The target is ribosomal-protein-serine acetyltransferase.

Target sequence: MFPFQVNESIVINLIQPQERDELYTLIDENRMHLREWLLWVDKRQSPEDLDPVIEMWKQNYEDQNGIDAGLWFDGKLVGMIALHYIDWKNKVTSIGYFLAASAEGQGIITKSITRLLDVLFNEMKLNRVIIQCAETNLKSRSIPERVGFINEGISREAQWLHDHYENIVTYSMLSSDWNR

Starting binder: DDDDDDDDEWLSRYPRALLDVLEDNPFGRRDRHNRRAFFSFLGYFRRKYGEERFRRLLRLIRRQ

Backbone model:
Amino acid sequence: MFPFQVNESIVINLIQPQERDELYTLIDENRMHLREWLLWVDKRQSPEDLDPVIEMWKQNYEDQNGIDAGLWFDGKLVGMIALHYIDWKNKVTSIGYFLAASAEGQGIITKSITRLLDVLFNEMKLNRVIIQCAETNLKSRSIPERVGFINEGISREAQWLHDHYENIVTYSMLSSDWNR
Amino acid sequence: DDDDDDDDEWLSRYPRALLDVLEDNPFGRRDRHNRRAFFSFLGYFRRKYGEERFRRLLRLIRRQ
Repeated sequence: MFPFQVNESIVINLIQPQERDELYTLIDENRMHLREWLLWVDKRQSPEDLDPVIEMWKQNYEDQNGIDAGLWFDGKLVGMIALHYIDWKNKVTSIGYFLAASAEGQGIITKSITRLLDVLFNEMKLNRVIIQCAETNLKSRSIPERVGFINEGISREAQWLHDHYENIVTYSMLSSDWNR
Repeated sequence: DDDDDDDDEWLSRYPRALLDVLEDNPFGRRDRHNRRAFFSFLGYFRRKYGEERFRRLLRLIRRQ
């Protein structure tokens, strides 16, 4: 499956130990942008902090429990897209993503998810794909809405985010929706 | 002795990464997917790094 060519400019590929320094640079250069919504960003203060994280990602992939991949745009690492878990009994997964501020506005995440859904539904035979967003994160929410996910509602005050509770919106896509 | 000093430094980075897996679900009740990933990695860690390092990892996690 990997590397996965989304189009001529966008490649999805697993993050391996040799990408550690490049990934750290991406996180560090975008820290203020990313930390607005992603609490883990502050816990990555040196490249070495990524070593156990990348090791866990590799094991989760080998165990078929998840996928943690980088997004390359024109050969530059610009973000990540992930399957947080794979529930093979119920055929469910949950997609997360982030992108460097400089790479926004190119449709990278939308195009990547659109192509990934073909694989998730038709090759991996999953039934339900979830995206969860903070209610006020309008940029993140625009992605599932643009792709055609269904808004399933709001979990009230489900996330403590720095200094306040955020509501969490759950979006879903079913295989029957996608393959219609 | 030397091993103990090295283990403490690199090993100390694992507890936060592992606990983040458990805490990465805003919907309450400890998510079975997060628990599965957590325990799968502990099993992997014990196999790869050995029983002594595994026990040290567990002690570090408890101190969190």

Every structure here is computed rather than measured, as is every verdict on whether a mutation strengthens, weakens or maintains binding.

## Mutant 1

Problem: What does A37->Q do in the binder's second helix?

Solution: It ranks better than the starting design. Alanine only grazes target N60. Glutamine packs against it and hydrogen-bonds to the backbone of target N65 and H84, so a longer polar side chain seems to suit this spot. Q37 is kept.

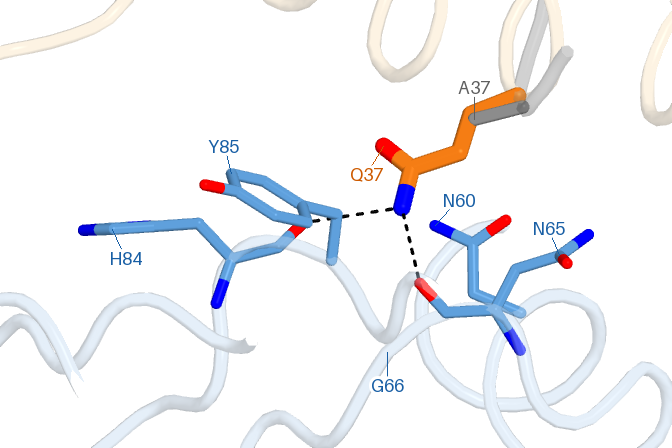
A37->Q near target N60, N65 and H84, with the old side chain gray, the new one orange and target residues blue. Throughout, dashed lines are the polar contacts of just the one model drawn; some don't hold up in repeat predictions, and the text doesn't count them.

## Mutant 2

Problem: How do D3->N, D31->A and H33->Y fare together?

Solution: They give a predicted gain, and all are carried forward. Binder positions 3 and 31 make no lasting target contact. Y33 retains histidine's packing on target Y85 and D87 and adds a hydrogen bond to D87, whose salt bridge passes from binder R32 to R29. Tyrosine is a plausible contributor, though it is not isolated.

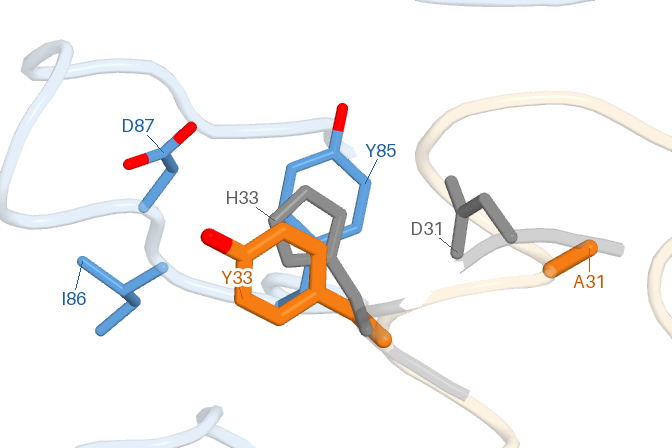
H33->Y and D31->A, with target Y85, I86 and D87.

## Mutant 3

Problem: What happens with F41->V in the second helix?

Solution: The mutant scores far below the best design so far, with no reliable binding pose. Binder F41 lies against target E55, M56 and Q59, and valine is probably too short to cover that surface.

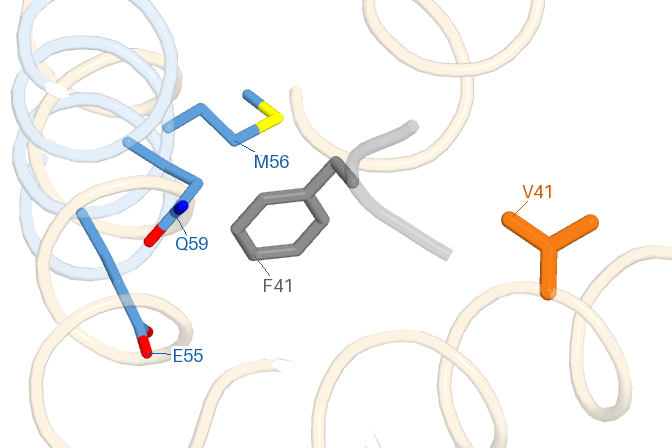
F41->V laid onto the earlier pose, beside target E55, M56 and Q59.

## Mutant 4

Problem: What is the effect of Y33->F, which removes a hydroxyl?

Solution: The ranking is about level, and Y33 stays. Phenylalanine still packs on target Y85 and D87 but cannot hydrogen-bond to D87. In this design, the ring appears to be enough.

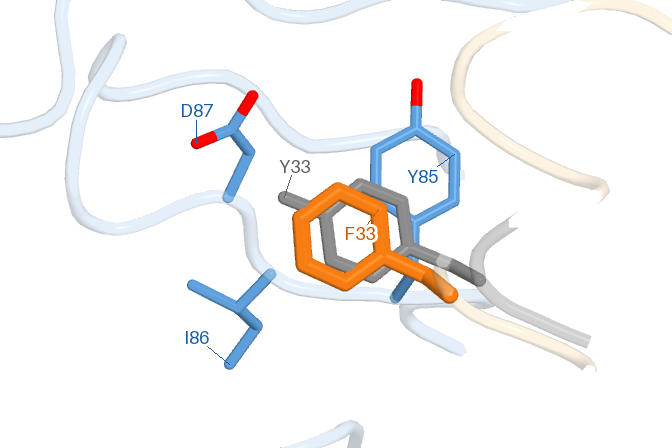
Y33->F beside target Y85, I86 and D87.

## Mutant 5

Problem: How does the binder respond to F27->W and R30->M?

Solution: It ranks far lower, and its placement becomes uncertain. Binder F27, in a loop, rests on target S155, A158 and I168, while R30 packs on target H84 and Y85 and hydrogen-bonds to H84. Tryptophan may crowd the loop, and methionine cannot replace arginine's polar group. Either could be responsible.

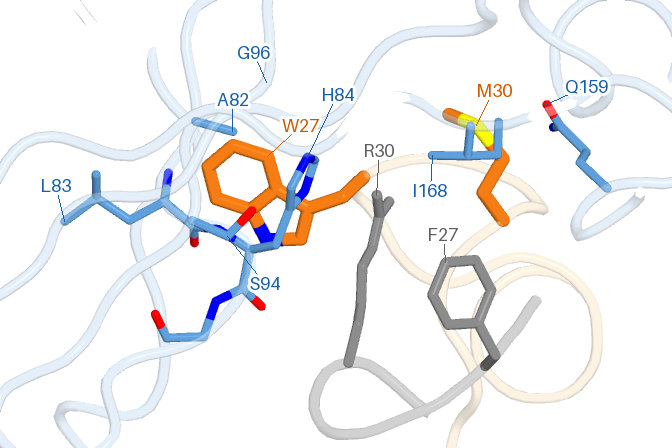
F27->W and R30->M laid onto the earlier pose, near target H84, Y85, Q159 and I168.

## Mutant 6

Problem: What comes of V21->L in the first helix and P26->S in the following loop?

Solution: The pair is predicted to improve binding and is kept. Like valine, leucine packs on target M56, perhaps more snugly. Serine brushes target Q159, where proline had no stable contact, and the backbone of binder G28 gains a hydrogen bond to target Q132. Better packing and a freer loop are both possible causes.

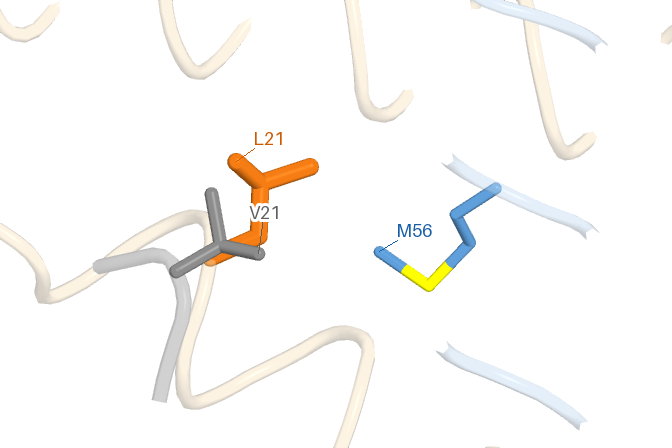
V21->L beside target M56.

## Mutant 7

Problem: What does Y33->F do with L21 and S26 in place?

Solution: This time it ranks far worse, and no dependable pose emerges. Binder Y33 had the same packing on target Y85 and D87 and the same hydrogen bond as before, so its contacts do not explain the difference. Tolerance in one design evidently need not transfer to the next.

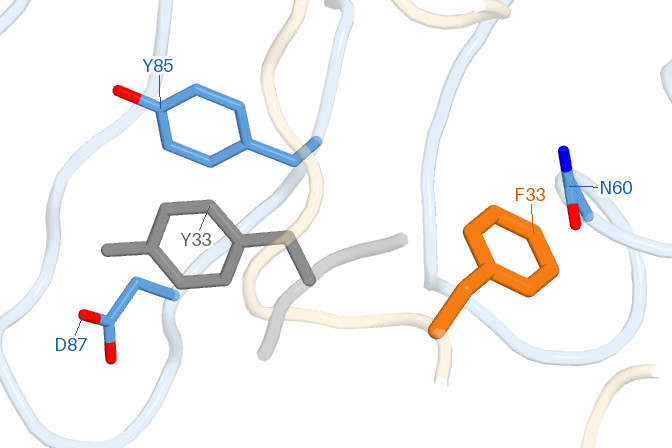
Y33->F laid onto the earlier pose, with target N60, Y85 and D87.

## Mutant 8

Problem: How do the ring swaps Y14->H and F41->Y turn out?

Solution: They bring a large predicted loss. Binder Y14, in the first helix, packs on target P52 and E55 and hydrogen-bonds to E55; histidine retains only P52. Y41 holds on to target M56 but loses E55 and Q59. Both positions let go of E55, which may explain the drop.

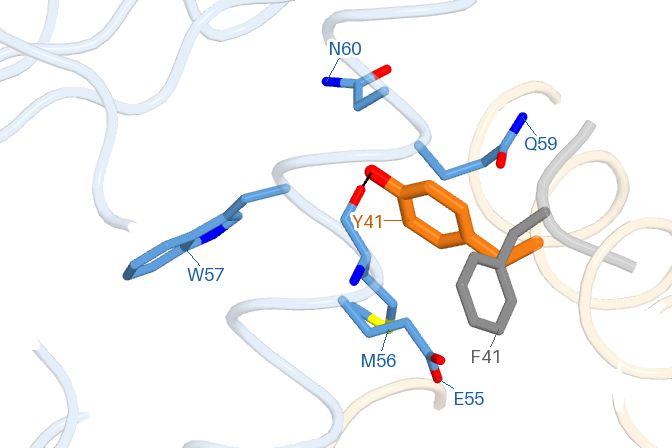
F41->Y among target E55, M56, W57, Q59 and N60.

## Mutant 9

Problem: What follows from Y33->H, Q37->L and F39->R, all in the second helix?

Solution: The mutant scores far below the best design so far. H33 still packs on target Y85 and D87, and L37 on target N60 and N65, but the hydrogen bonds from both positions vanish. Packing alone may not satisfy this polar patch. Binder position 39 stays off the target, though a charge there could disturb the fold.

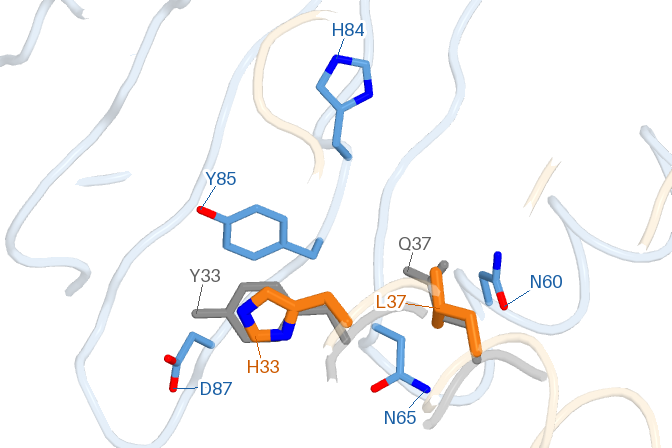
Q37->L and Y33->H, with target N60, N65, H84, Y85 and D87.

## Mutant 10

Problem: What if binder arginines are exchanged through R29->K, R36->H and R47->W?

Solution: The design ranks much lower. K29 packs on target H84 but loses the hydrogen bond to its backbone. H36 keeps a hydrogen bond to target N65 without the packing, and W47 gives up a glancing contact with target Q59. These modest changes do not clearly account for so large a fall.

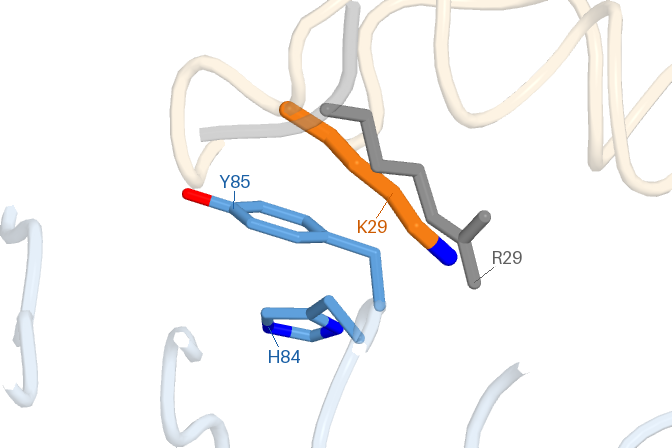
R29->K beside target H84 and Y85.

## Mutant 11

Problem: Where do Y14->H, A17->N and F41->W leave the design?

Solution: They are predicted to impair binding severely, and the pose is unreliable. Binder Y14 and A17 both sit against target P52, where a polar asparagine may fit poorly. Tryptophan may be too bulky for F41's place on target E55, M56 and Q59. The effects cannot be separated.

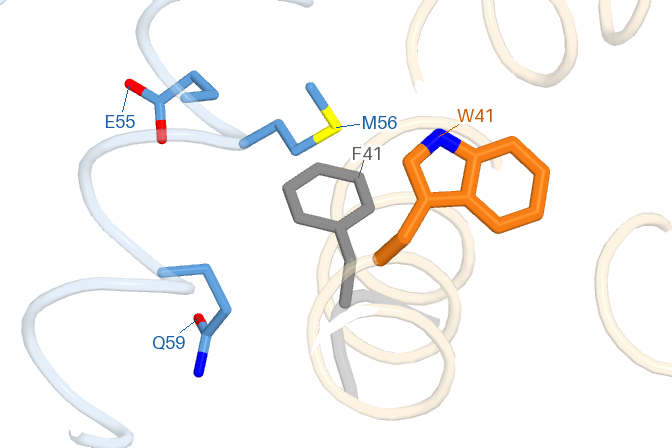
F41->W near target E55, M56 and Q59.

## Mutant 12

Problem: What is the result of L18->A, R47->W and Y49->W?

Solution: The mutant ranks far worse, with no convincing placement. Alanine shortens the binder side chain that packs on target M56, and W49 lacks the hydroxyl that tyrosine can offer target E55. Both seem likelier causes than binder R47, which only skims target Q59.

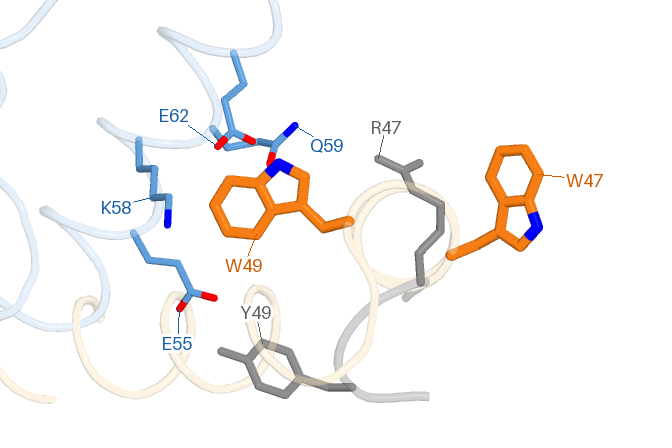
Y49->W and R47->W laid onto the earlier pose, near target E55, K58, Q59 and E62.

## Mutant 13

Problem: How do Y14->F, R29->H and R36->F change the prediction?

Solution: The predicted loss is large. F14 stays on target P52 but loses its packing and hydrogen bond with E55. H29 no longer engages target H84, and F36 packs on target N65 without hydrogen-bonding. Each mutation removes a polar link, and the costs may add up.

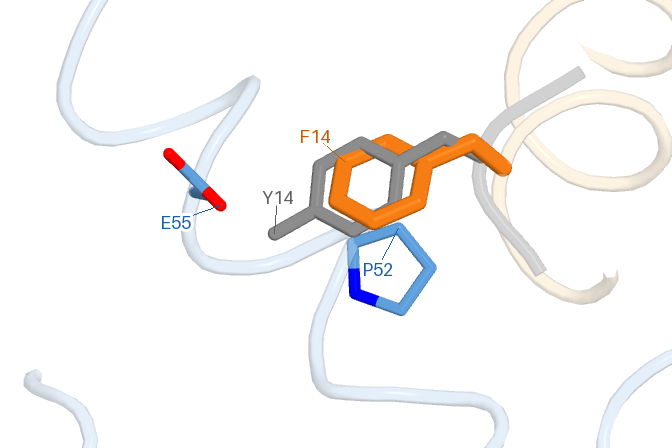
Y14->F beside target P52 and E55.

## Mutant 14

Problem: What do D20->V, F41->M, Y44->N and R47->V do together?

Solution: They score far below the best design so far and leave the pose in doubt. Valine cannot form binder D20's salt bridge with target K43. Binder F41 and Y44 both cover target E55 and Q59, with Y44 hydrogen-bonding to E55, so removing their rings plausibly costs more than shortening the peripheral R47.

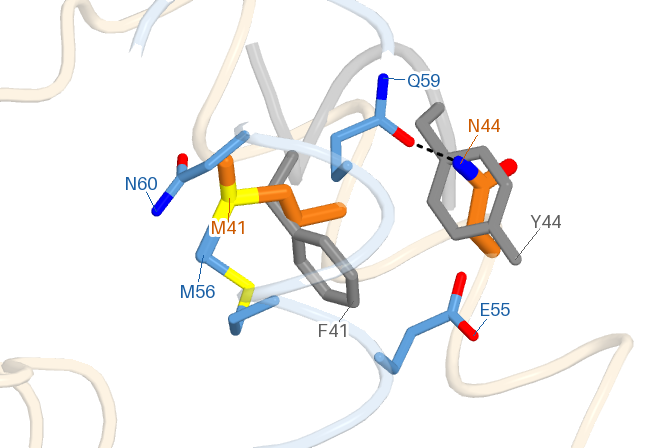
F41->M and Y44->N, with target E55, M56, Q59 and N60.

## Mutant 15

Problem: How does the interface respond to R13->A and Y49->Q?

Solution: The mutant ranks much worse, and the binder shifts. A13 still touches target P52 but loses arginine's packing on E48 and salt bridge with D49. Q49 drops tyrosine's packing and hydrogen bond with target E55. This acidic stretch appears to favor long side chains that donate hydrogen bonds.

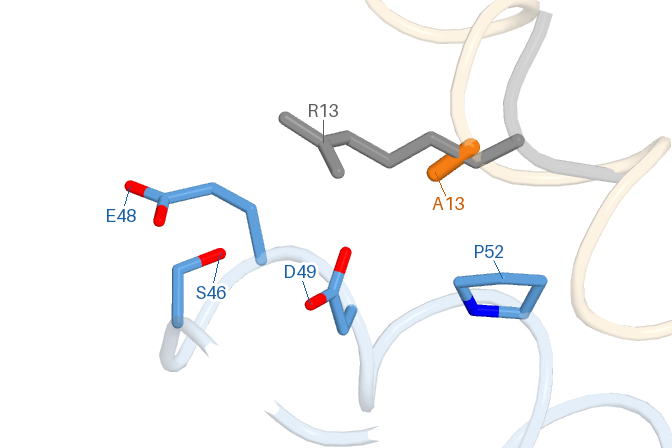
R13->A near target S46, E48, D49 and P52.

## Mutant 16

Problem: What happens with F27->P, R36->Q, E52->A and F54->Y?

Solution: The combination ranks higher, and all are kept. Binder F27 had a backbone hydrogen bond to target S94; proline instead packs on target A158, Q159 and I168, while binder N25 gains a hydrogen bond to Q159. Q36 loses contact with target N65, as does the hydrogen bond from binder Q37. Binder positions 52 and 54, in the third helix, stay off the target. Proline may settle the loop, but no mutant tests it alone.

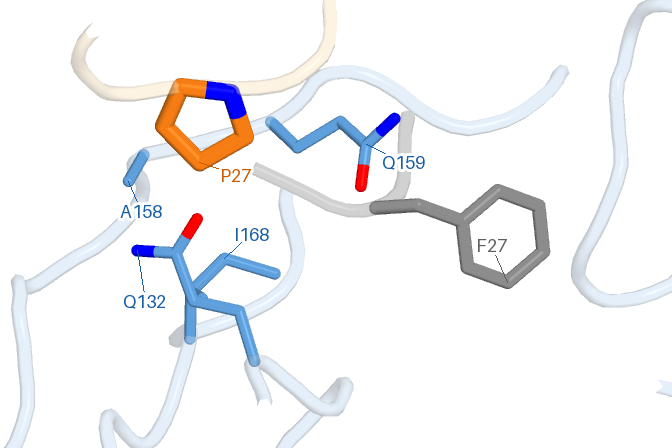
F27->P with the old binder laid onto the new pose, near target Q132, A158, Q159 and I168.

## What the target wants

The best design overall is mutant 16, which builds on mutants 1, 2 and 6. It ranks far above the start, and its interface is predicted with confidence.

Final binder: DDNDDDDDEWLSRYPRALLDLLEDNSPGRRARYNRQQFFSFLGYFRRKYGEARYRRLLRLIRRQ

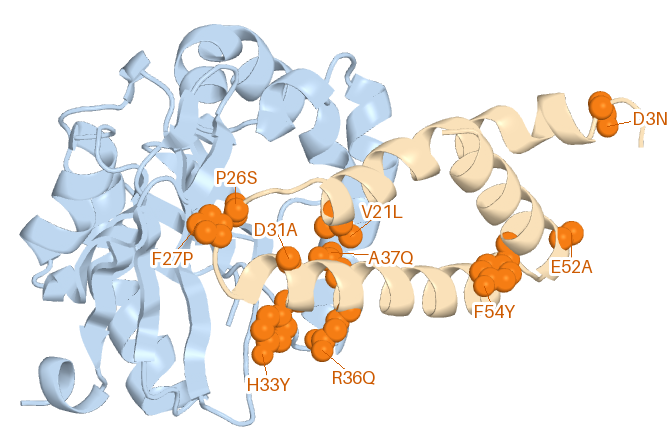
The final complex, with the target pale blue, the binder pale orange and side chains that differ from the start as orange spheres.

The predictions favor covering the target helix around P52, E55, M56 and Q59. Binder F41 supplies a plain aromatic ring, L18 and L21 pack on M56, and a small A17 fits against P52. Binder Y14, Y44 and Y49 hydrogen-bond to target E55, with K48 adding a salt bridge. Nearby charges pair up: binder R13 with target D49, D20 with target R44, and E23 with target K43.

Around target N60, H84, Y85 and D87, the predictions favor side chains that can both pack and make polar contacts: binder Q37, Y33, R29 and R30. In the binder's loop, N25 and P27 meet the strand carrying target Q159.

The changes to avoid are shrinking F41, removing the hydrogen-bond donors around target E55, and dropping the Y33 hydroxyl, which was tolerated in only one of the designs tested. Every mutant that altered F41 ranks far worse, but only valine was tried alone. Most of the other preferences also rest on combined mutations, so they are less certain for any single position.